Mutational series of a minibinder against a HEPN domain-containing protein

The target is a HEPN domain-containing protein from Cyanophyceae.

Target sequence: MKPKSQKLIAKAQESYQAAQVLNEQGFYDFAASRAYYGMFYIAEAFLWEQDLTFSSHGAVIAAFGRDIAKKWIVPLEFHRFLINAQNKRATADYSVDDDLKITDVEVEILLDHCQQFISFATENL

Starting binder sequence: SNRPPENEEQKSEMMTAAIIAAILMLEEREEDAKHASNGEEILAKARRRVARLFSGVMARIAQ

The two are predicted to dock like this:
């Protein structure tokens, strides 16, 4: 495992741990954002092991699907998890409408997916 | 769950989580700002979001 990949996994773990506490305390939009970034850092770690880096979230997510998930380096469903997390983060960060707030149930799903990303990376990278 | 922190340890955990989240949010927005024509606006929004997080945390600690 390359040093940058190790750092990315550590940032993912920090993001996941912060997201758990923020969710427990009712800060659901911040928790969702942290859960997304936990998965995003793992996606970057897998891409960096292939010597790939990108300058946008969209490019990272597309390459994660193309170069990692479709090649069965991770479970294929991880691409869907990452796309869903990005959509939830965008809604949480962009919306000023209280009726569009992310729920505790949605955050718990994101946390479960984030934990799967981190566990898979620690076992396979 | 949306419960207030129950003891000093939980208050400390919440503050620590908020600090970590704030550091990461600012770092992530600084990187985004390097690649955007509106970089100063991106950073200003990030600072306001961080301020809202800590306002919320301080309100919960005061309960």
């Amino acid at each position: 495992m390359k040093p940058k990949s190790q750092k990315l996994i550590a940032k993912a773990q920090e993001s996941y741990q912060a997201a758990q506490v923020l969710n427990e305390q009712g800060f659901y939009d911040f928790a969702a954002s942290r859960a997304y970034y936990g998965m995003f850092y793992i996606a970057e770690a897998f891409l960096w092991e292939q010597d790939l880096t990108f300058s946008s979230h969209g490019a990272v997510i597309a390459a994660f699907g193309r170069d990692i998930a479709k090649k069965w380096i991770v479970p294929l469903e991880f691409h869907r998890f990452l796309i869903n997390a990005q959509n939830k983060r965008a809604t949480a960060d962009y919306s000023v409408d209280d009726d569009l707030k992310i729920t505790d149930v949605e955050v718990e799903i994101l946390l479960d997916h984030c934990q799967q990303f981190i566990s898979f990376a620690t076992e396979n990278l | 769950s949306n419960r207030p922190p129950e003891n000093e340890e939980q208050k400390s955990e919440m503050m620590t989580a908020a600090i970590i989240a704030a550091i990461l949010m600012l770092e992530e927005r600084e990187e985004d700002a390097k690649h955007a024509s509106n970089g100063e606006e991106i950073l200003a929004k990030a600072r306001r979001r961080v301020a809202r997080l800590f306002s919320g945390v301080m309100a919960r600690i005061a309960q």

None of these binders has been made or assayed, and all structures and binding effects are computed predictions.

In round 1, following Arg29His and Asp32His in the binder's first helix, the complex shows essentially unchanged predicted binding. Arg29 hydrogen-bonds to target Tyr37 but lies near the like-charged target Arg89, while Asp32 grazes target His57. Neither histidine keeps a steady contact, so relief of repulsion may offset the lost hydrogen bond. The starting design remains the template, the best design so far and the basis for the next mutation.

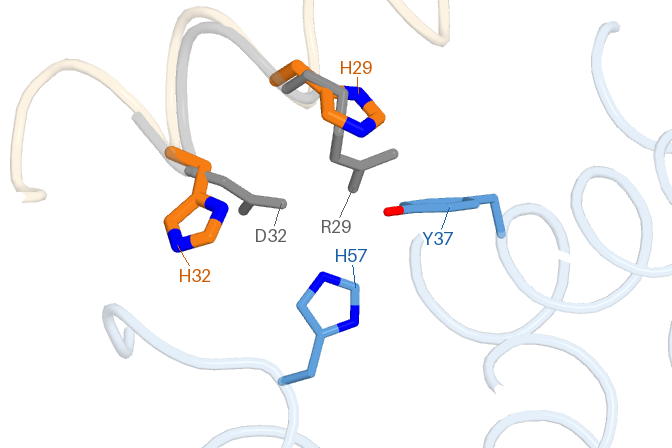
Arg29His and Asp32His near target Tyr37 and His57, with old side chains in gray, new ones in orange and target residues in blue. These views use one predicted model apiece and draw its polar contacts as dashes; the description keeps to bonds found in a majority of the models.

In round 2, Ile20Phe in the first helix produces far looser predicted binding than the template. Ile20 rests against target Glu14, whereas the phenylalanine variant cannot be placed reliably. The rigid ring is probably too large for this site, and isoleucine stays.

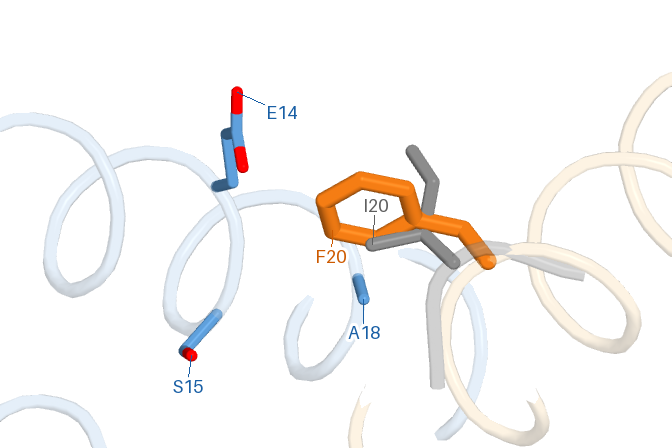
Ile20Phe with target Glu14, Ser15 and Ala18.

The Leu24Trp and Arg60Thr variant of round 3 is predicted to bind far worse and is dropped. In the template, Leu24 lightly touches target Lys11, Ser15, Arg34 and Tyr41. Arg60, on the second helix, lies against target Phe27 and hydrogen-bonds to the backbone of target Gln25. The variant has no dependable pose, so crowding by tryptophan cannot be separated from loss of the arginine contacts.

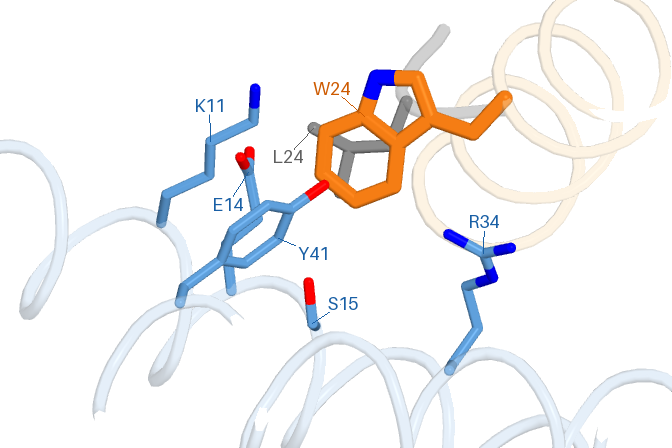
Leu24Trp with target Lys11, Glu14, Ser15, Arg34 and Tyr41.

In round 4, the model estimates that Ile23Arg boosts binding. Ile23, on the first helix, makes no lasting contact, but the longer, positively charged arginine forms a salt bridge with target Glu14. This pairing likely explains the gain, perhaps helped by new packing of binder Ala17 against target Leu22. The variant becomes the template.

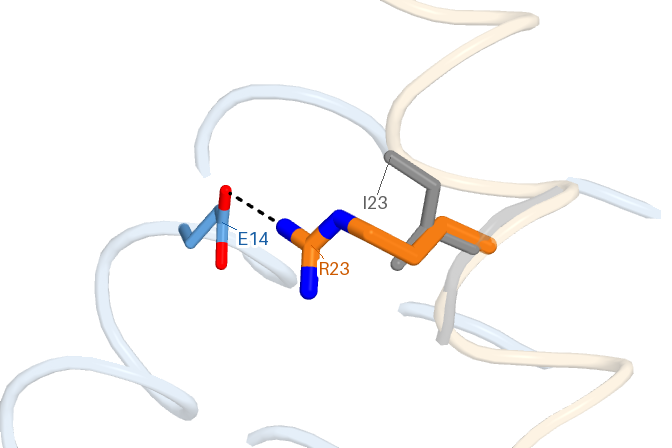
Ile23Arg with target Glu14.

In round 5, the binder bearing Met25Tyr and Arg49Leu is predicted to underperform the template by a wide margin and is discarded. Met25, on the first helix, packs against target Phe30, while tyrosine only brushes target Arg34. On the second helix, Leu49 keeps the arginine's contact with target Phe30 but loses its salt bridges to target Asp29 and Asp93. Either mutation could be responsible.

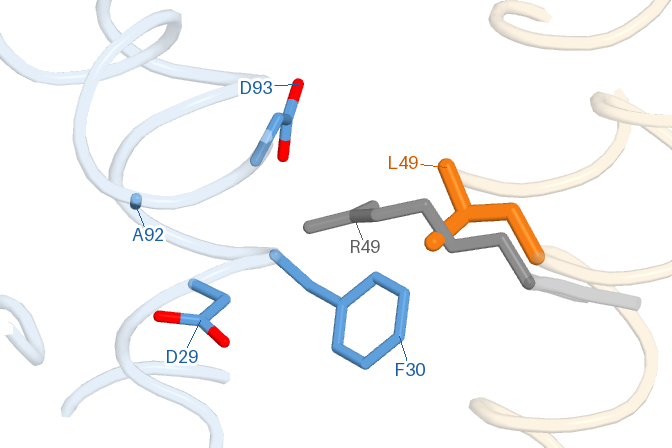
Arg49Leu with target Asp29, Phe30, Ala92 and Asp93.

Following Leu53Trp in round 6, the complex shows severely impaired predicted binding. Leu53 sits on the second helix against target Phe30, and with tryptophan there the binder finds no convincing placement. The bulky indole plausibly keeps the helix from seating against the target. Leucine is retained.

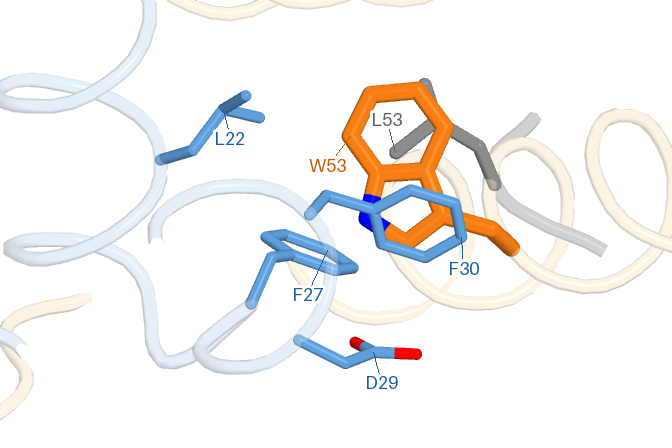
Leu53Trp laid onto the template's pose, with target Leu22, Phe27, Asp29 and Phe30.

In round 7, Glu28Val and Gly56Val together produce much looser modelled binding than the template, and neither is kept. Glu28, on the first helix, forms a salt bridge with target Arg34 and packs against target Tyr37 and Tyr41, hydrogen-bonding to the latter. Gly56, on the second, just reaches target Phe27. Valine cannot supply the polar bonds at position 28 and may crowd position 56, but the variant yields no reliable pose to distinguish these effects.

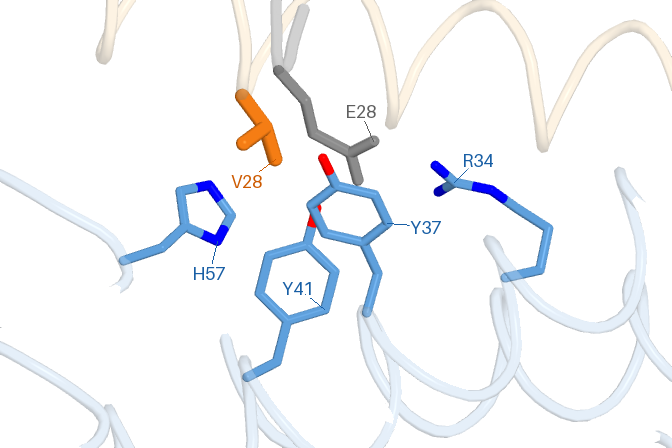
Glu28Val with target Arg34, Tyr37, Tyr41 and His57.

The Leu24Val variant of round 8 is expected to bind far worse and is set aside. Leucine's light contacts give way to valine packing against target Arg34 and Tyr37, and the binder shifts. Binder Glu28 gains bonds to target Tyr37 and Arg89 but approaches the like-charged target Asp93. Meanwhile, binder Met14, Ile20 and Arg23 lose their contacts with target Phe27, Ala18 and Glu14, respectively. Leu24 thus appears to position the first helix, however slight its own contacts look.

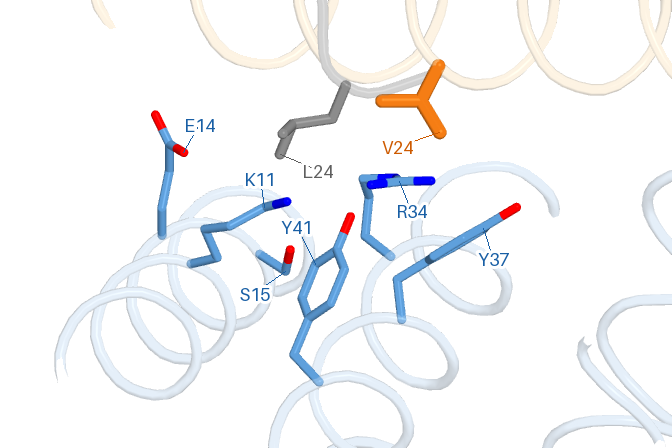
Leu24Val with target Lys11, Glu14, Ser15, Arg34, Tyr37 and Tyr41.

In round 9, the model estimates that Met14Leu strengthens binding. Met14, on the first helix, lies against target Gln25 and Phe27, and leucine keeps both while adding target Val21. Elsewhere, binder Leu24 settles against target Ser15, and binder Ala17 leaves target Leu22. The branched side chain seems to fit this largely nonpolar patch more closely, and Leu14 joins the template.

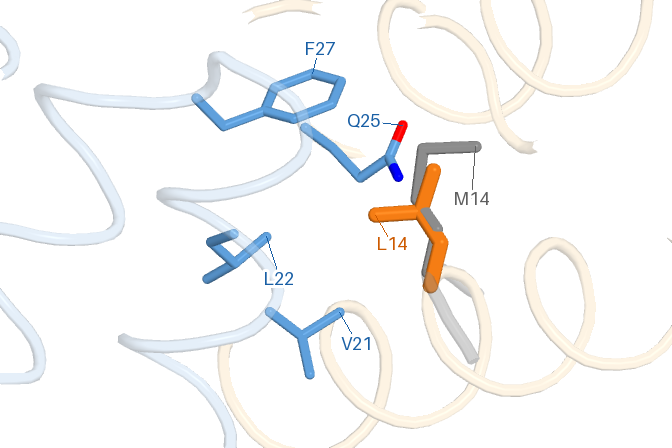
Met14Leu with target Val21, Leu22, Gln25 and Phe27.

In round 10, the binder bearing Pro4Tyr and Glu13Leu is predicted to perform like the template. Pro4, in the N-terminal loop, skims target Gln25, and tyrosine makes no steady contact. Position 13, on the first helix, only grazes target Val21 as either glutamate or leucine. The added nonpolar surface apparently goes unused, and neither mutation is kept.

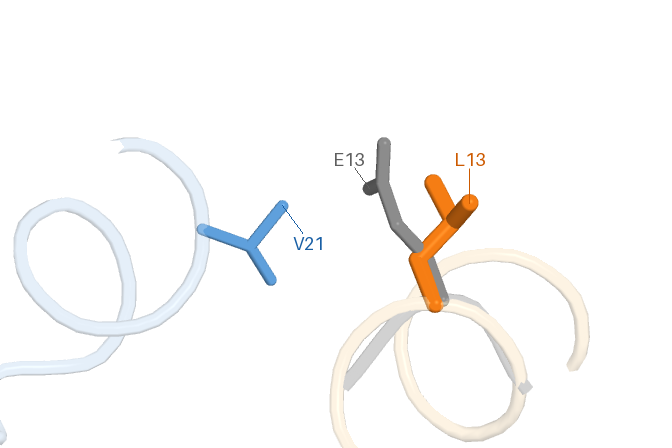
Glu13Leu with target Val21.

Following Ala21Tyr in round 11, predicted binding is about the same. Ala21, on the first helix, touches target Arg34, and tyrosine also reaches target Leu22 and Phe30. Binder Ala17 and Leu53 gain packing too, but binder Leu24 and Met25 lose target Ser15 and Phe30, respectively, and binder Arg52 loses a salt bridge to target Asp29. The ring seems to trade one set of contacts for another, and the template keeps alanine.

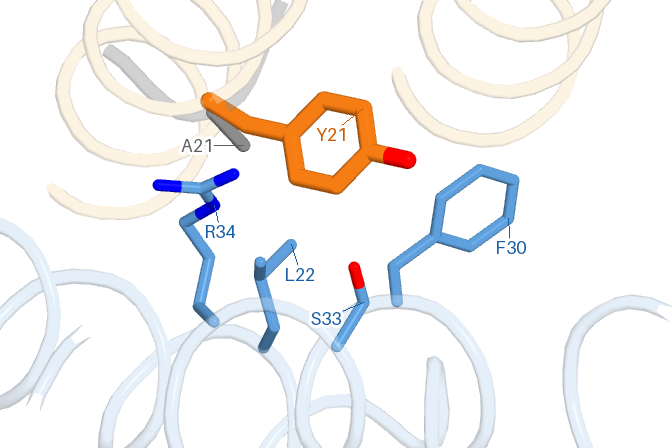
Ala21Tyr with target Leu22, Phe30, Ser33 and Arg34.

In round 12, Leu14Val and Val57Trp produce far looser computed binding than the template and are rejected. The shorter Val14 retains target Val21 and Gln25 but not target Phe27. On the second helix, Val57 also rests on target Phe27, whereas tryptophan meets target Gln25 instead. Uncovering that phenylalanine is a likely cause, though each mutation's share is unknown.

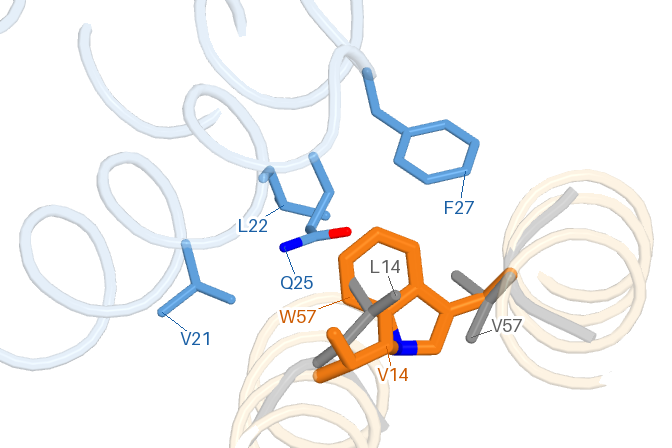
Leu14Val and Val57Trp with target Val21, Leu22, Gln25 and Phe27.

The Leu14Glu variant of round 13 is predicted to bind much worse and is dropped. Glutamate touches and hydrogen-bonds to target Gln25 but gives up target Val21 and Phe27. Binder Arg29 gains a salt bridge to target Asp93, and binder Arg60 gains packing against target Gln25. These evidently do not compensate for placing a charge beside a nonpolar patch.

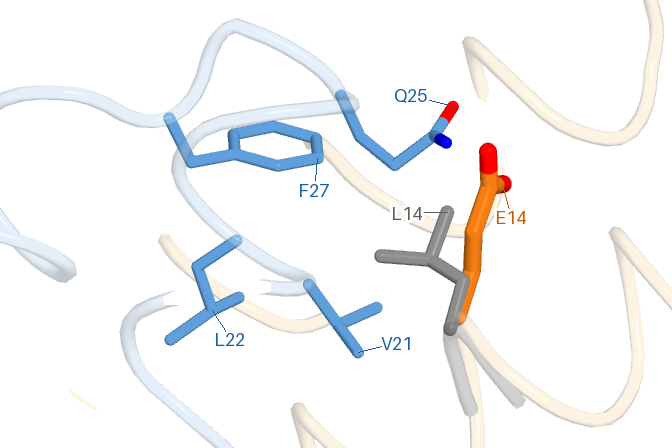
Leu14Glu with target Val21, Leu22, Gln25 and Phe27.

In round 14, the model estimates that Val57Leu diminishes binding. Valine packs against target Phe27, which leucine only brushes despite its greater length. Binder Leu53 picks up contact with that ring, while binder Leu24 loses target Ser15. Shape seems to matter more than added hydrophobic surface here, and valine stays.

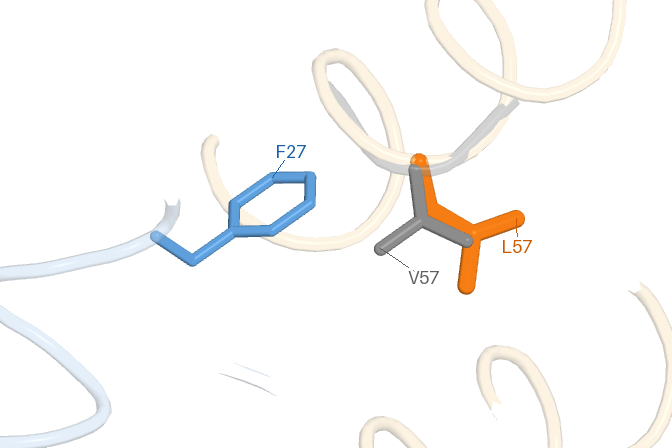
Val57Leu with target Phe27.

In round 15, the binder bearing Arg3Leu and Ile20Thr is expected to perform about as well as the template. Arg3, in the loop, lightly touches target Glu24 and Gln25, and Leu3 makes a backbone hydrogen bond with the latter. Thr20 preserves isoleucine's packing against target Glu14 and Ala18, which suggests that a compact, branched side chain suffices there. The template is unchanged.

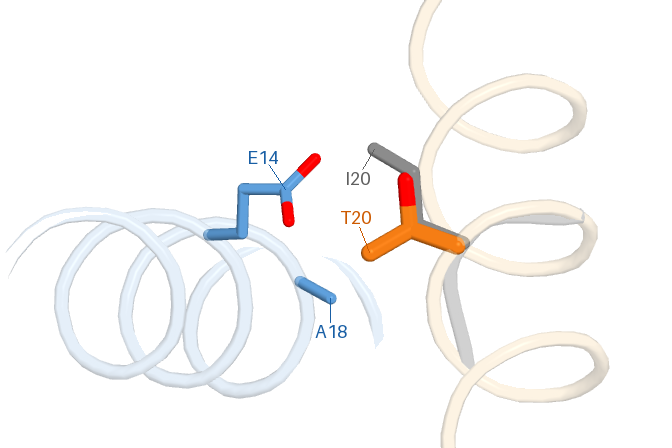
Ile20Thr with target Glu14 and Ala18.

Following Glu6Leu and Arg49Asp in round 16, the complex shows improved predicted binding, and both mutations are kept. In the loop, Glu6 has no steady contact, whereas leucine grazes target Gln25. Nearby, binder Arg3 now packs against target Gln25 and hydrogen-bonds to target Tyr28 and the backbone of target Glu24. Asp49 keeps only a trace of the arginine's packing against target Phe30, and loses its salt bridges to target Asp29 and Asp93 and its hydrogen bond to the backbone of target Ala92. A better-seated loop may outweigh these losses, but neither mutation is tried alone, and the contacts suggest no benefit from aspartate itself.

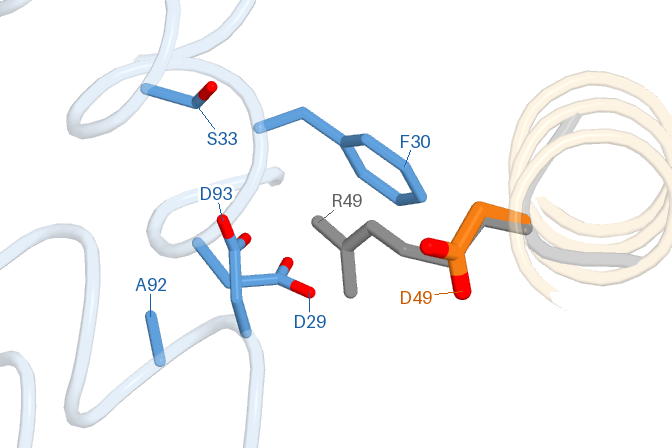
Arg49Asp with target Asp29, Phe30, Ser33, Ala92 and Asp93.

The best design overall carries Glu6Leu, Met14Leu, Ile23Arg and Arg49Asp. Its interface is modelled with confidence, and it is predicted to bind far better than the starting design.

Final binder sequence: SNRPPLNEEQKSELMTAAIIAARLMLEEREEDAKHASNGEEILAKARRDVARLFSGVMARIAQ

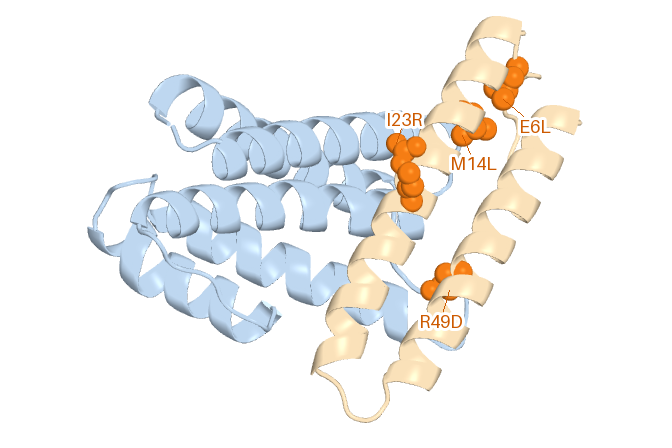
The final complex, with the target in pale blue, the binder in pale orange and side chains that differ from the start as orange spheres.

Against this target, the predictions favor closely fitted nonpolar side chains on the binder: leucine at 14 against target Val21 and Phe27, valine at 57 against target Phe27, leucine at 53 against target Phe30, and leucine at 24, apparently to position the first helix. Binder Met25 probably belongs in this group, since the Arg49 salt bridges lost alongside it appear dispensable. Around this packing, the predictions favor complementary charges, with binder Arg23, Glu27 and Glu28 facing target Glu14, Lys11 and Arg34, although only Arg23 is examined in isolation.

Binder position 20 appears to need a compact side chain, while position 21 accepts tyrosine and positions 29 and 32 accept histidine without predicted gain. The predictions disfavor large aromatic rings at 20 and 53, valine at 24, glutamate at 14 and leucine at 57. Tryptophan at 24 or 57, tyrosine at 25 and valine at 28 are also suspect, though the evidence against them comes only from paired mutations.